Designing a minibinder against an Amycolatopsis cupin domain

A histidine on one of the target's strands marks the site, with aromatic and aliphatic side chains and an asparagine-rich loop nearby. The target is a cupin domain-containing protein from Amycolatopsis, and the binder is a helical miniprotein of 74 residues.

Target sequence: MSLVTLSEAPAIDNNNGFVFRPLAVPSRGSTELAIWQLEVAPGAKSERHTVSKEEVFLLRAGSISIEVGDEAHSPAVGDAVILPPETPLLLSNPGDEPAVLTVCTSRGIEGKLNGMVIAPPWAQ

Starting binder: NEVETEEEKKMILRMAEYQLRISKKHKKKGGKKLSDDVKKLFKLYKKVKGDGDADDDDFRELKKLLQKMLSKLA

Structure prediction before any mutation:
Amino acid sequence: MSLVTLSEAPAIDNNNGFVFRPLAVPSRGSTELAIWQLEVAPGAKSERHTVSKEEVFLLRAGSISIEVGDEAHSPAVGDAVILPPETPLLLSNPGDEPAVLTVCTSRGIEGKLNGMVIAPPWAQ
Amino acid sequence: NEVETEEEKKMILRMAEYQLRISKKHKKKGGKKLSDDVKKLFKLYKKVKGDGDADDDDFRELKKLLQKMLSKLA
Repeated sequence: MSLVTLSEAPAIDNNNGFVFRPLAVPSRGSTELAIWQLEVAPGAKSERHTVSKEEVFLLRAGSISIEVGDEAHSPAVGDAVILPPETPLLLSNPGDEPAVLTVCTSRGIEGKLNGMVIAPPWAQ
Repeated sequence: NEVETEEEKKMILRMAEYQLRISKKHKKKGGKKLSDDVKKLFKLYKKVKGDGDADDDDFRELKKLLQKMLSKLA
């Protein structure tokens, strides 16, 4: 199946203001890539963590702050931010409107925080 | 924190399976001992998957634990 629809994607709510909707992920037919929509509620902030593979964040709506290592970025809509593997990441939405991103990575990505390895279900 | 649908229950189980698979993989590679959250996840998953005695409270607890583990990621 070559077409995957966002409307049929399950929502994965992490209960901290981040809602992930898998798009092109292995469980839906991809073989090499994992791509999902991410919605970030106003005021939401992740912990500082790393991932095992490169991620690209494409801002589609709203505003977002993305920290990559020691660099803080505020991309415009349409911009992309590249997160290298094993580089600290922190996402936050300091604004008062939701932010919507497309996130792209390679199949098999793992998150790491405080020594624990986490399998992001939105990438499976 | 309610678990209302069969589809949601299936998703919760799949999420737990993915996490346990990764945790076991990293333990085999000489990783650190499993965290208390991963141990609790394993016990809850086995109860829900294997015992047949699971109820909606068991699924809610499993969902809550998964959300706790995922709440810090982006």

Every structure is predicted, and every effect comes from a computed assessment of the interface rather than a measurement. Each design is built on and compared with the best design so far, and mutations carry forward only where stated.

1. A74R changes the binder's last residue, which touches target F18 and L91 and hydrogen-bonds to target H49 through its backbone. The mutation is predicted to be deleterious. The complex cannot be modelled with confidence, perhaps because arginine is too long and polar for this hydrophobic spot.

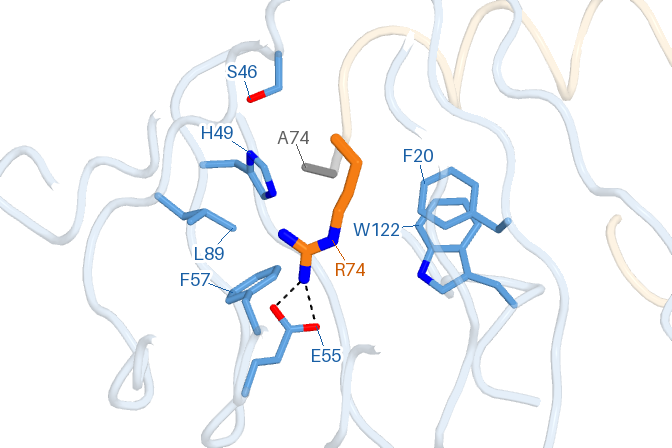
A74R near target F20, H49 and E55, with the old side chain gray, the new one orange and target residues blue. Only one of the repeated predictions is pictured each time, with dashes for its possible hydrogen bonds; the text counts only contacts that most of the models share.

2. A74D puts a short acid in place of the same alanine, beside target F18 and L91. Predicted affinity falls. Again no reliable binding geometry emerges; burying a carboxylate among nonpolar groups is probably costly.

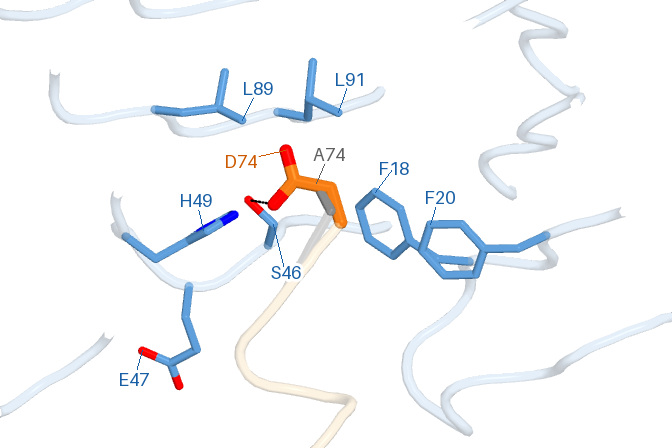
A74D beside target F18, H49 and L91.

3. Q19K and L70I come together. Binder Q19 hydrogen-bonds to the backbone of target V117 and A119, while binder L70 rests against target P121 and W122 and bonds to N14 through its backbone. The pair is predicted to weaken binding. The binder's placement becomes uncertain, and either losing the amide or adding a β-branched residue to a helix could be responsible.

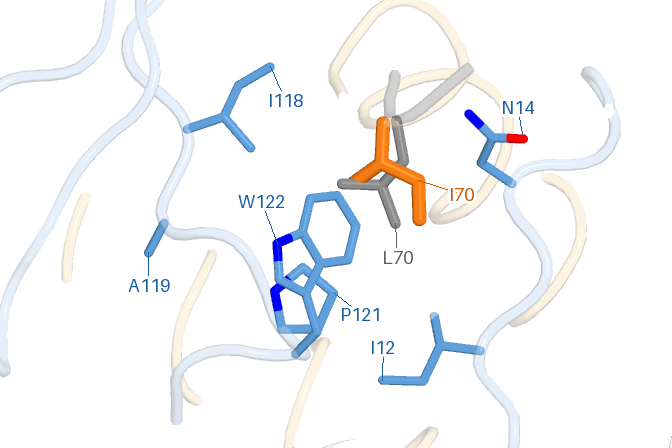
L70I near target N14, P121 and W122.

4. H26Y is paired with Q67N. Binder H26 hydrogen-bonds to target E110 and touches V117; binder Q67 bonds to the backbone of target D13 and touches N15. Predicted binding is weaker. No dependable model of the complex results, and the larger ring cannot be judged apart from the shorter amide.

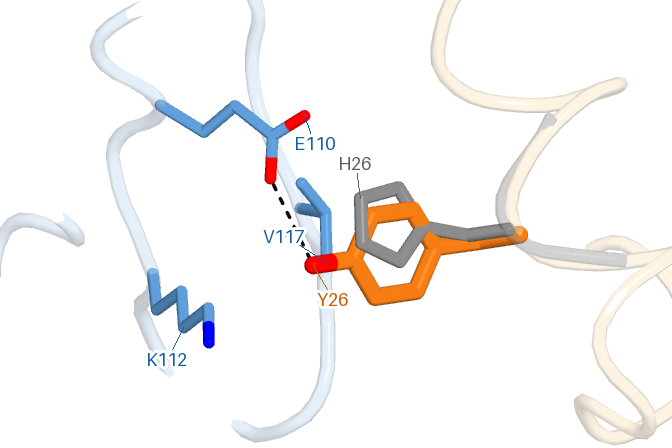
H26Y with target E110, K112 and V117.

5. I22R and S35M alter an isoleucine lying against target E110, V117 and A119 and a loop serine that grazes target M116. The combination is predicted to be damaging. Arginine might seem a natural partner for E110, but the binder finds no convincing position, and the cause could lie with either mutation.

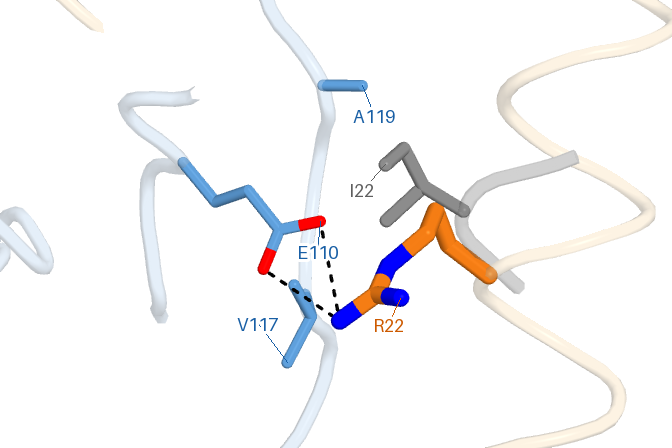
I22R facing target E110, V117 and A119.

6. M15L replaces a methionine in the binder's first helix that touches target P121. Predicted affinity drops. The modelled arrangement is unreliable, which suggests that hydrophobicity is not enough and that methionine's flexible, unbranched shape matters.

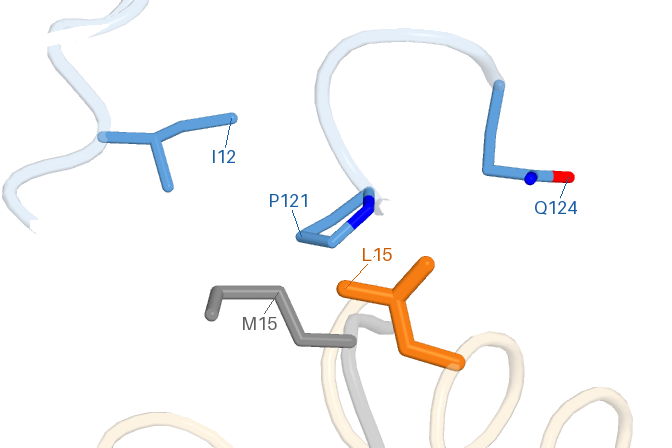
M15L near target I12, P121 and Q124.

7. I22A trims the isoleucine that meets target E110, V117 and A119. This is predicted to be beneficial, and the design becomes the best so far. Alanine only brushes those residues, so the gain may come from relieved crowding or from alanine's strong preference for helices.

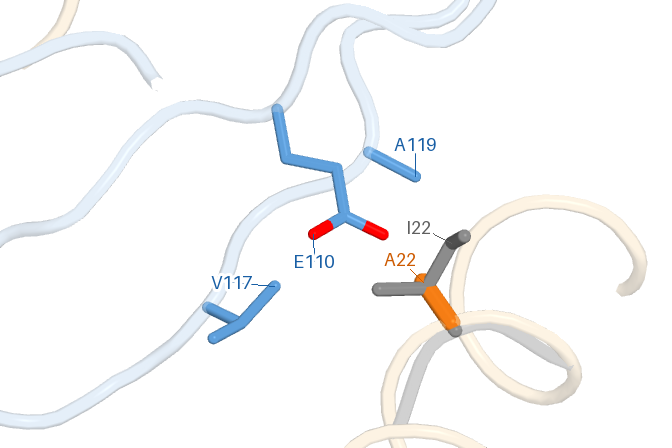
I22A opposite target E110, V117 and A119.

8. Q67E and K72R are made together. Binder Q67 bonds to the backbone of target D13; binder K72 touches target E47 and L113 and shares a backbone hydrogen bond with E47. Predicted affinity falls. R72 keeps the lysine's contacts, while E67 still touches target N15 but loses the D13 bond. Glutamate lacks the amide's hydrogen-bond donor, a plausible cause, though neither mutation is tested alone.

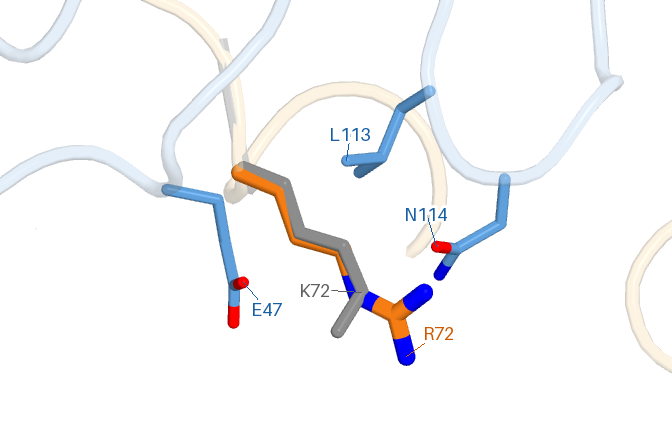
K72R beside target E47, L113 and N114.

9. H26F replaces a histidine whose contact in the current model is target V117. The mutation is predicted to weaken binding. Phenylalanine keeps that contact and also reaches target G115, so the contacts do not explain the loss; the position may prefer a polar group.

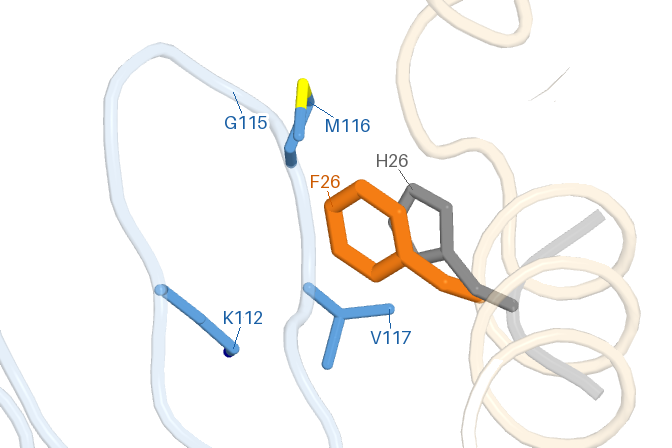
H26F near target G115 and V117.

10. Q19F accompanies H26F, replacing both the glutamine that bonds to the backbone of target V117 and A119 and the histidine beside V117. Predicted binding is much weaker. The binder can no longer be placed with confidence. Because H26F alone costs less, Q19F appears to add harm, probably because a phenyl ring cannot supply those hydrogen bonds.

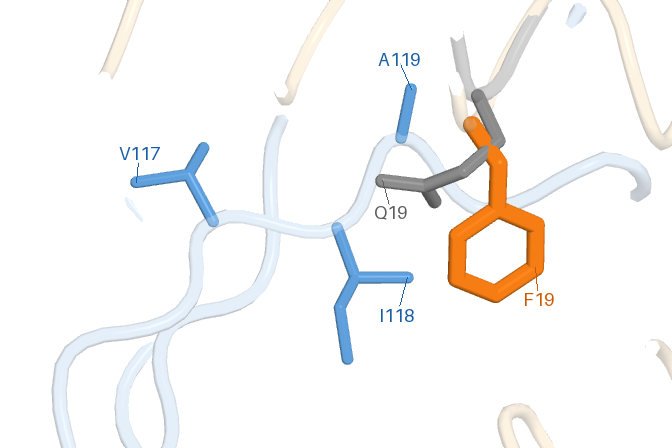
Q19F against target V117, I118 and A119.

11. A74T modestly enlarges the terminal alanine next to target F18, L91 and H49. It is predicted to be deleterious. Threonine adds contact with target S46 and a side-chain bond to H49, and binder L73 reaches target G111. However, binder Q67 loses its bond to target D13, and binder L70 and S71 lose theirs to N14. The extra bulk may shift the binder away from that loop.

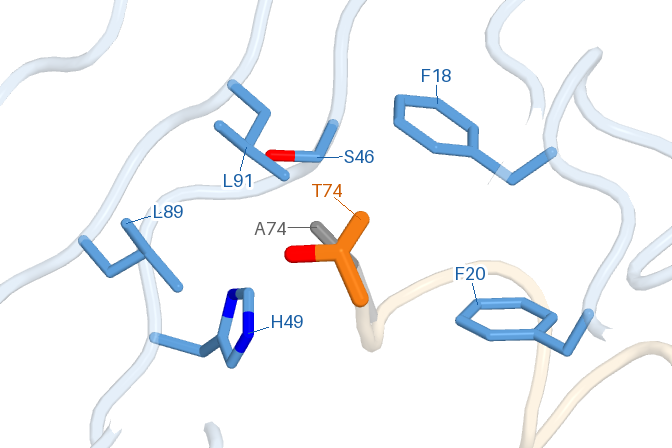
A74T among target F18, S46, H49 and L91.

12. M11S shortens a methionine that leans on target P10. Predicted affinity decreases. Serine makes no lasting contact, and although binder M15 now reaches target I12, the bond from binder Q67 to target D13 disappears. A long nonpolar side chain probably steadies this edge of the interface.

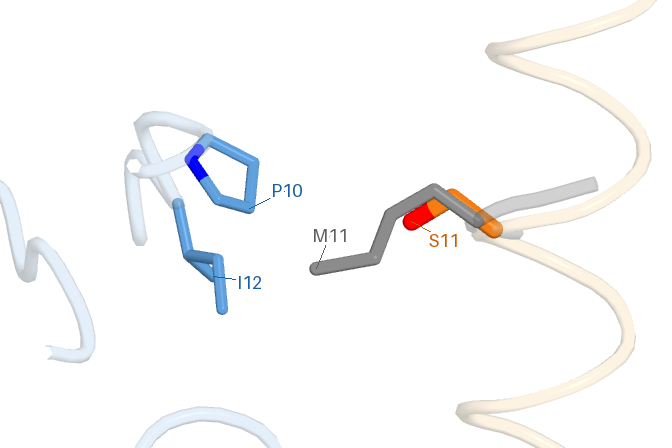
M11S near target P10 and I12.

13. M69Q changes a methionine in the binder's third helix that contacts target I118. The mutation is predicted to be damaging. Glutamine touches both target M116 and I118, but binder S71 loses its backbone bond to target N14. A polar amide is likely a poor match for these hydrophobic neighbours.

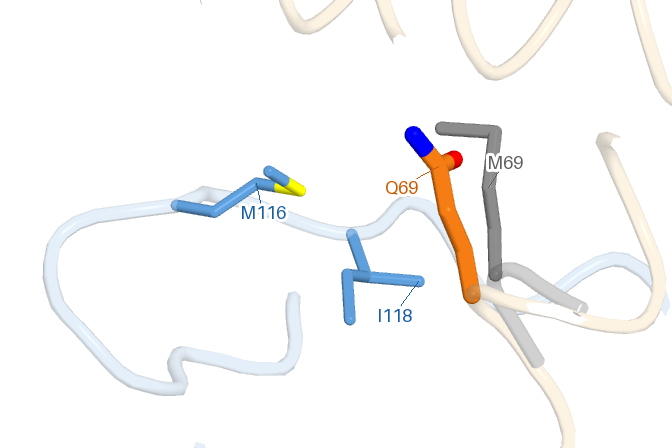
M69Q beside target M116 and I118.

14. Y18R replaces a tyrosine lying against target Q124. Predicted binding is weaker. Arginine keeps that contact, but the backbone bond from binder L70 to target N14 is lost. A rigid ring may hold the binder in place better than a flexible, charged chain.

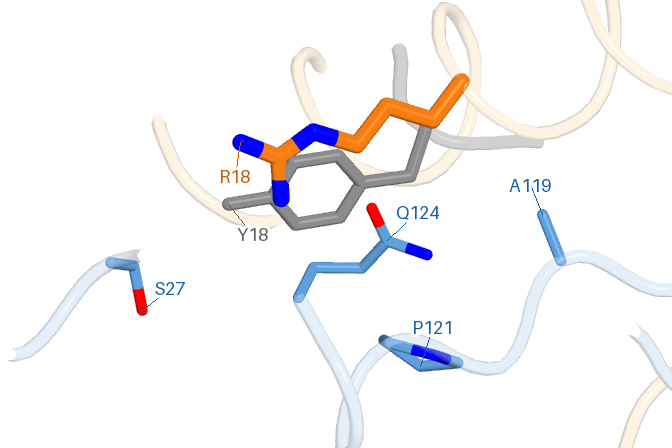
Y18R near target P121 and Q124.

15. L73F enlarges a leucine that contacts target H49, I118 and W122 and bonds to N14 through its backbone. Predicted affinity rises, making this the best design so far. Phenylalanine gives up W122, keeps the rest, and extends to target G111, K112, L113 and M116. The ring probably fills space that leucine leaves open.

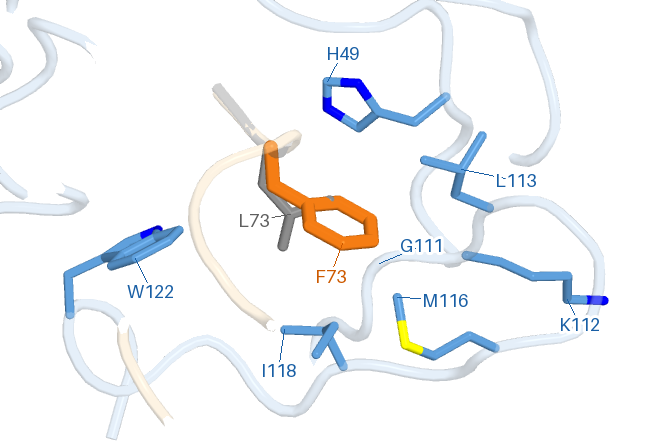
L73F among target H49, G111, K112, L113, I118 and W122.

16. H26N replaces the histidine, which now bonds to target E110 as well as touching V117. The mutation is predicted to be neutral and is not kept. Asparagine retains only the V117 contact, so the E110 bond seems dispensable. Together with H26F, this suggests a preference for compact polar side chains.

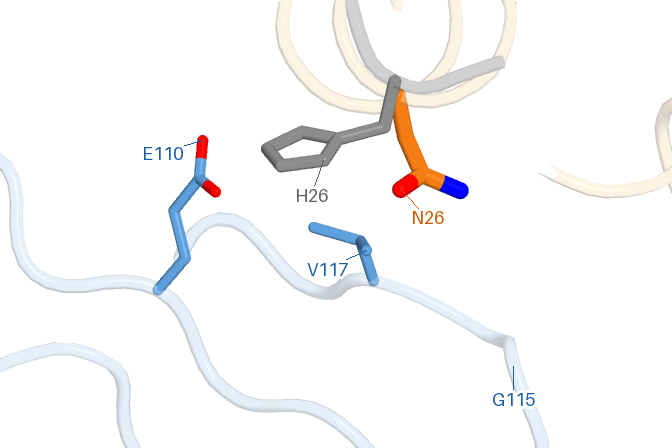
H26N near target E110 and V117.

17. Y18W and K72P alter the tyrosine beside target Q124 and the lysine against target E47 and L113. The pair is predicted to strengthen binding and gives the best design so far. Tryptophan adds contact with target P121, and proline preserves the lysine's contacts, including the backbone bond to E47, while binder K25 loses its salt bridge to target E110. Broader ring contact, a stiffer tail or both could explain the gain.

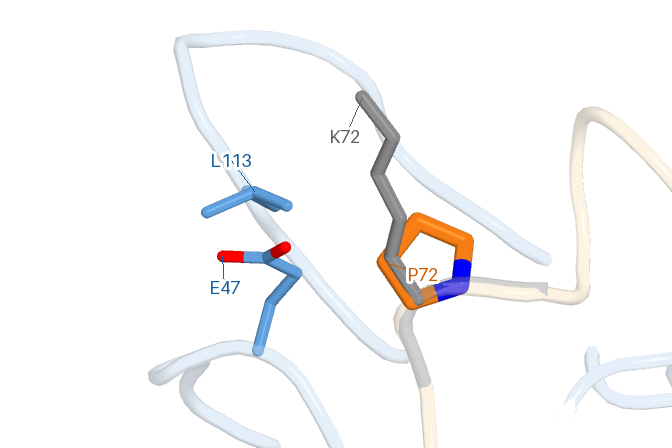
K72P beside target E47 and L113.

18. A22L and F73N replace the alanine that skims target E110 and A119 and the phenylalanine nestled among target H49, G111, K112, L113 and I118. Predicted affinity falls sharply. Leucine meets target E110, V117, I118 and A119, and the binder's K25 salt bridge returns. Asparagine keeps H49 and the N14 backbone bond and touches W122, but abandons the ring's other partners, while binder M69 loses target I118. Renewed crowding and lost hydrophobic contact may both contribute.

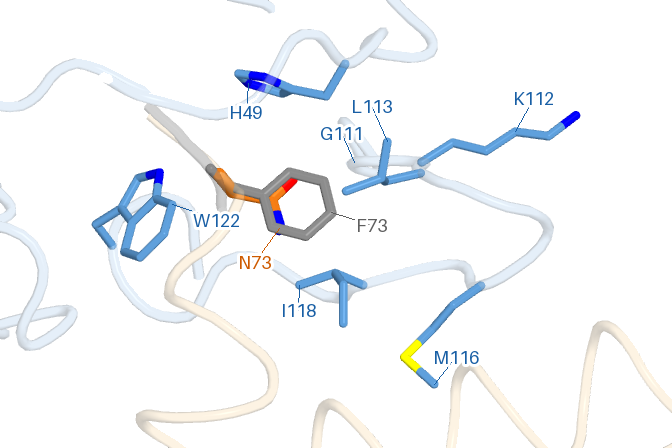
F73N among target H49, L113, I118 and W122.

The best design overall is design 17, carrying Y18W, I22A, K72P and L73F. Its predicted binding is far stronger than that of the start, and its interface is modelled with confidence.

Final binder: NEVETEEEKKMILRMAEWQLRASKKHKKKGGKKLSDDVKKLFKLYKKVKGDGDADDDDFRELKKLLQKMLSPFA

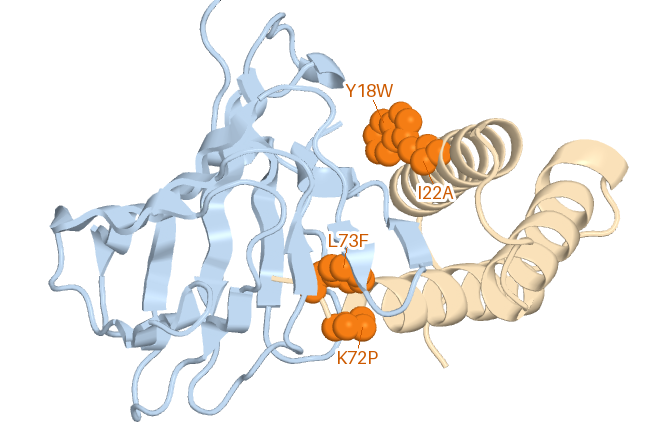
The final complex, with the target pale blue, the binder pale orange and side chains that differ from the start as orange spheres.

The predictions favor a closely fitted binder tail: an aromatic ring at 73 against target H49, L113 and I118, and a small nonpolar residue at 74 beside target F18 and L91. Backbone hydrogen bonds from binder positions 71 to 74 reach target N14, N16, E47 and H49. Proline at 72 and tryptophan at 18 are favored as a pair.

Along the binder's helices, the predictions favor methionine at 11, 15 and 69 for nonpolar contact, glutamine at 19 for the backbone of target V117 and A119, alanine at 22, and histidine or asparagine at 26. Q67, which bonds to target D13, and L70, against target P121 and W122, are retained, though neither is varied alone.

The predictions argue against charge or bulk at 74, large side chains at 22, phenylalanine at 19 or 26, arginine at 18 and polar replacements at 11 or 69. They also caution against extra local contacts that come at the cost of hydrogen bonds to the target's D13 and N14.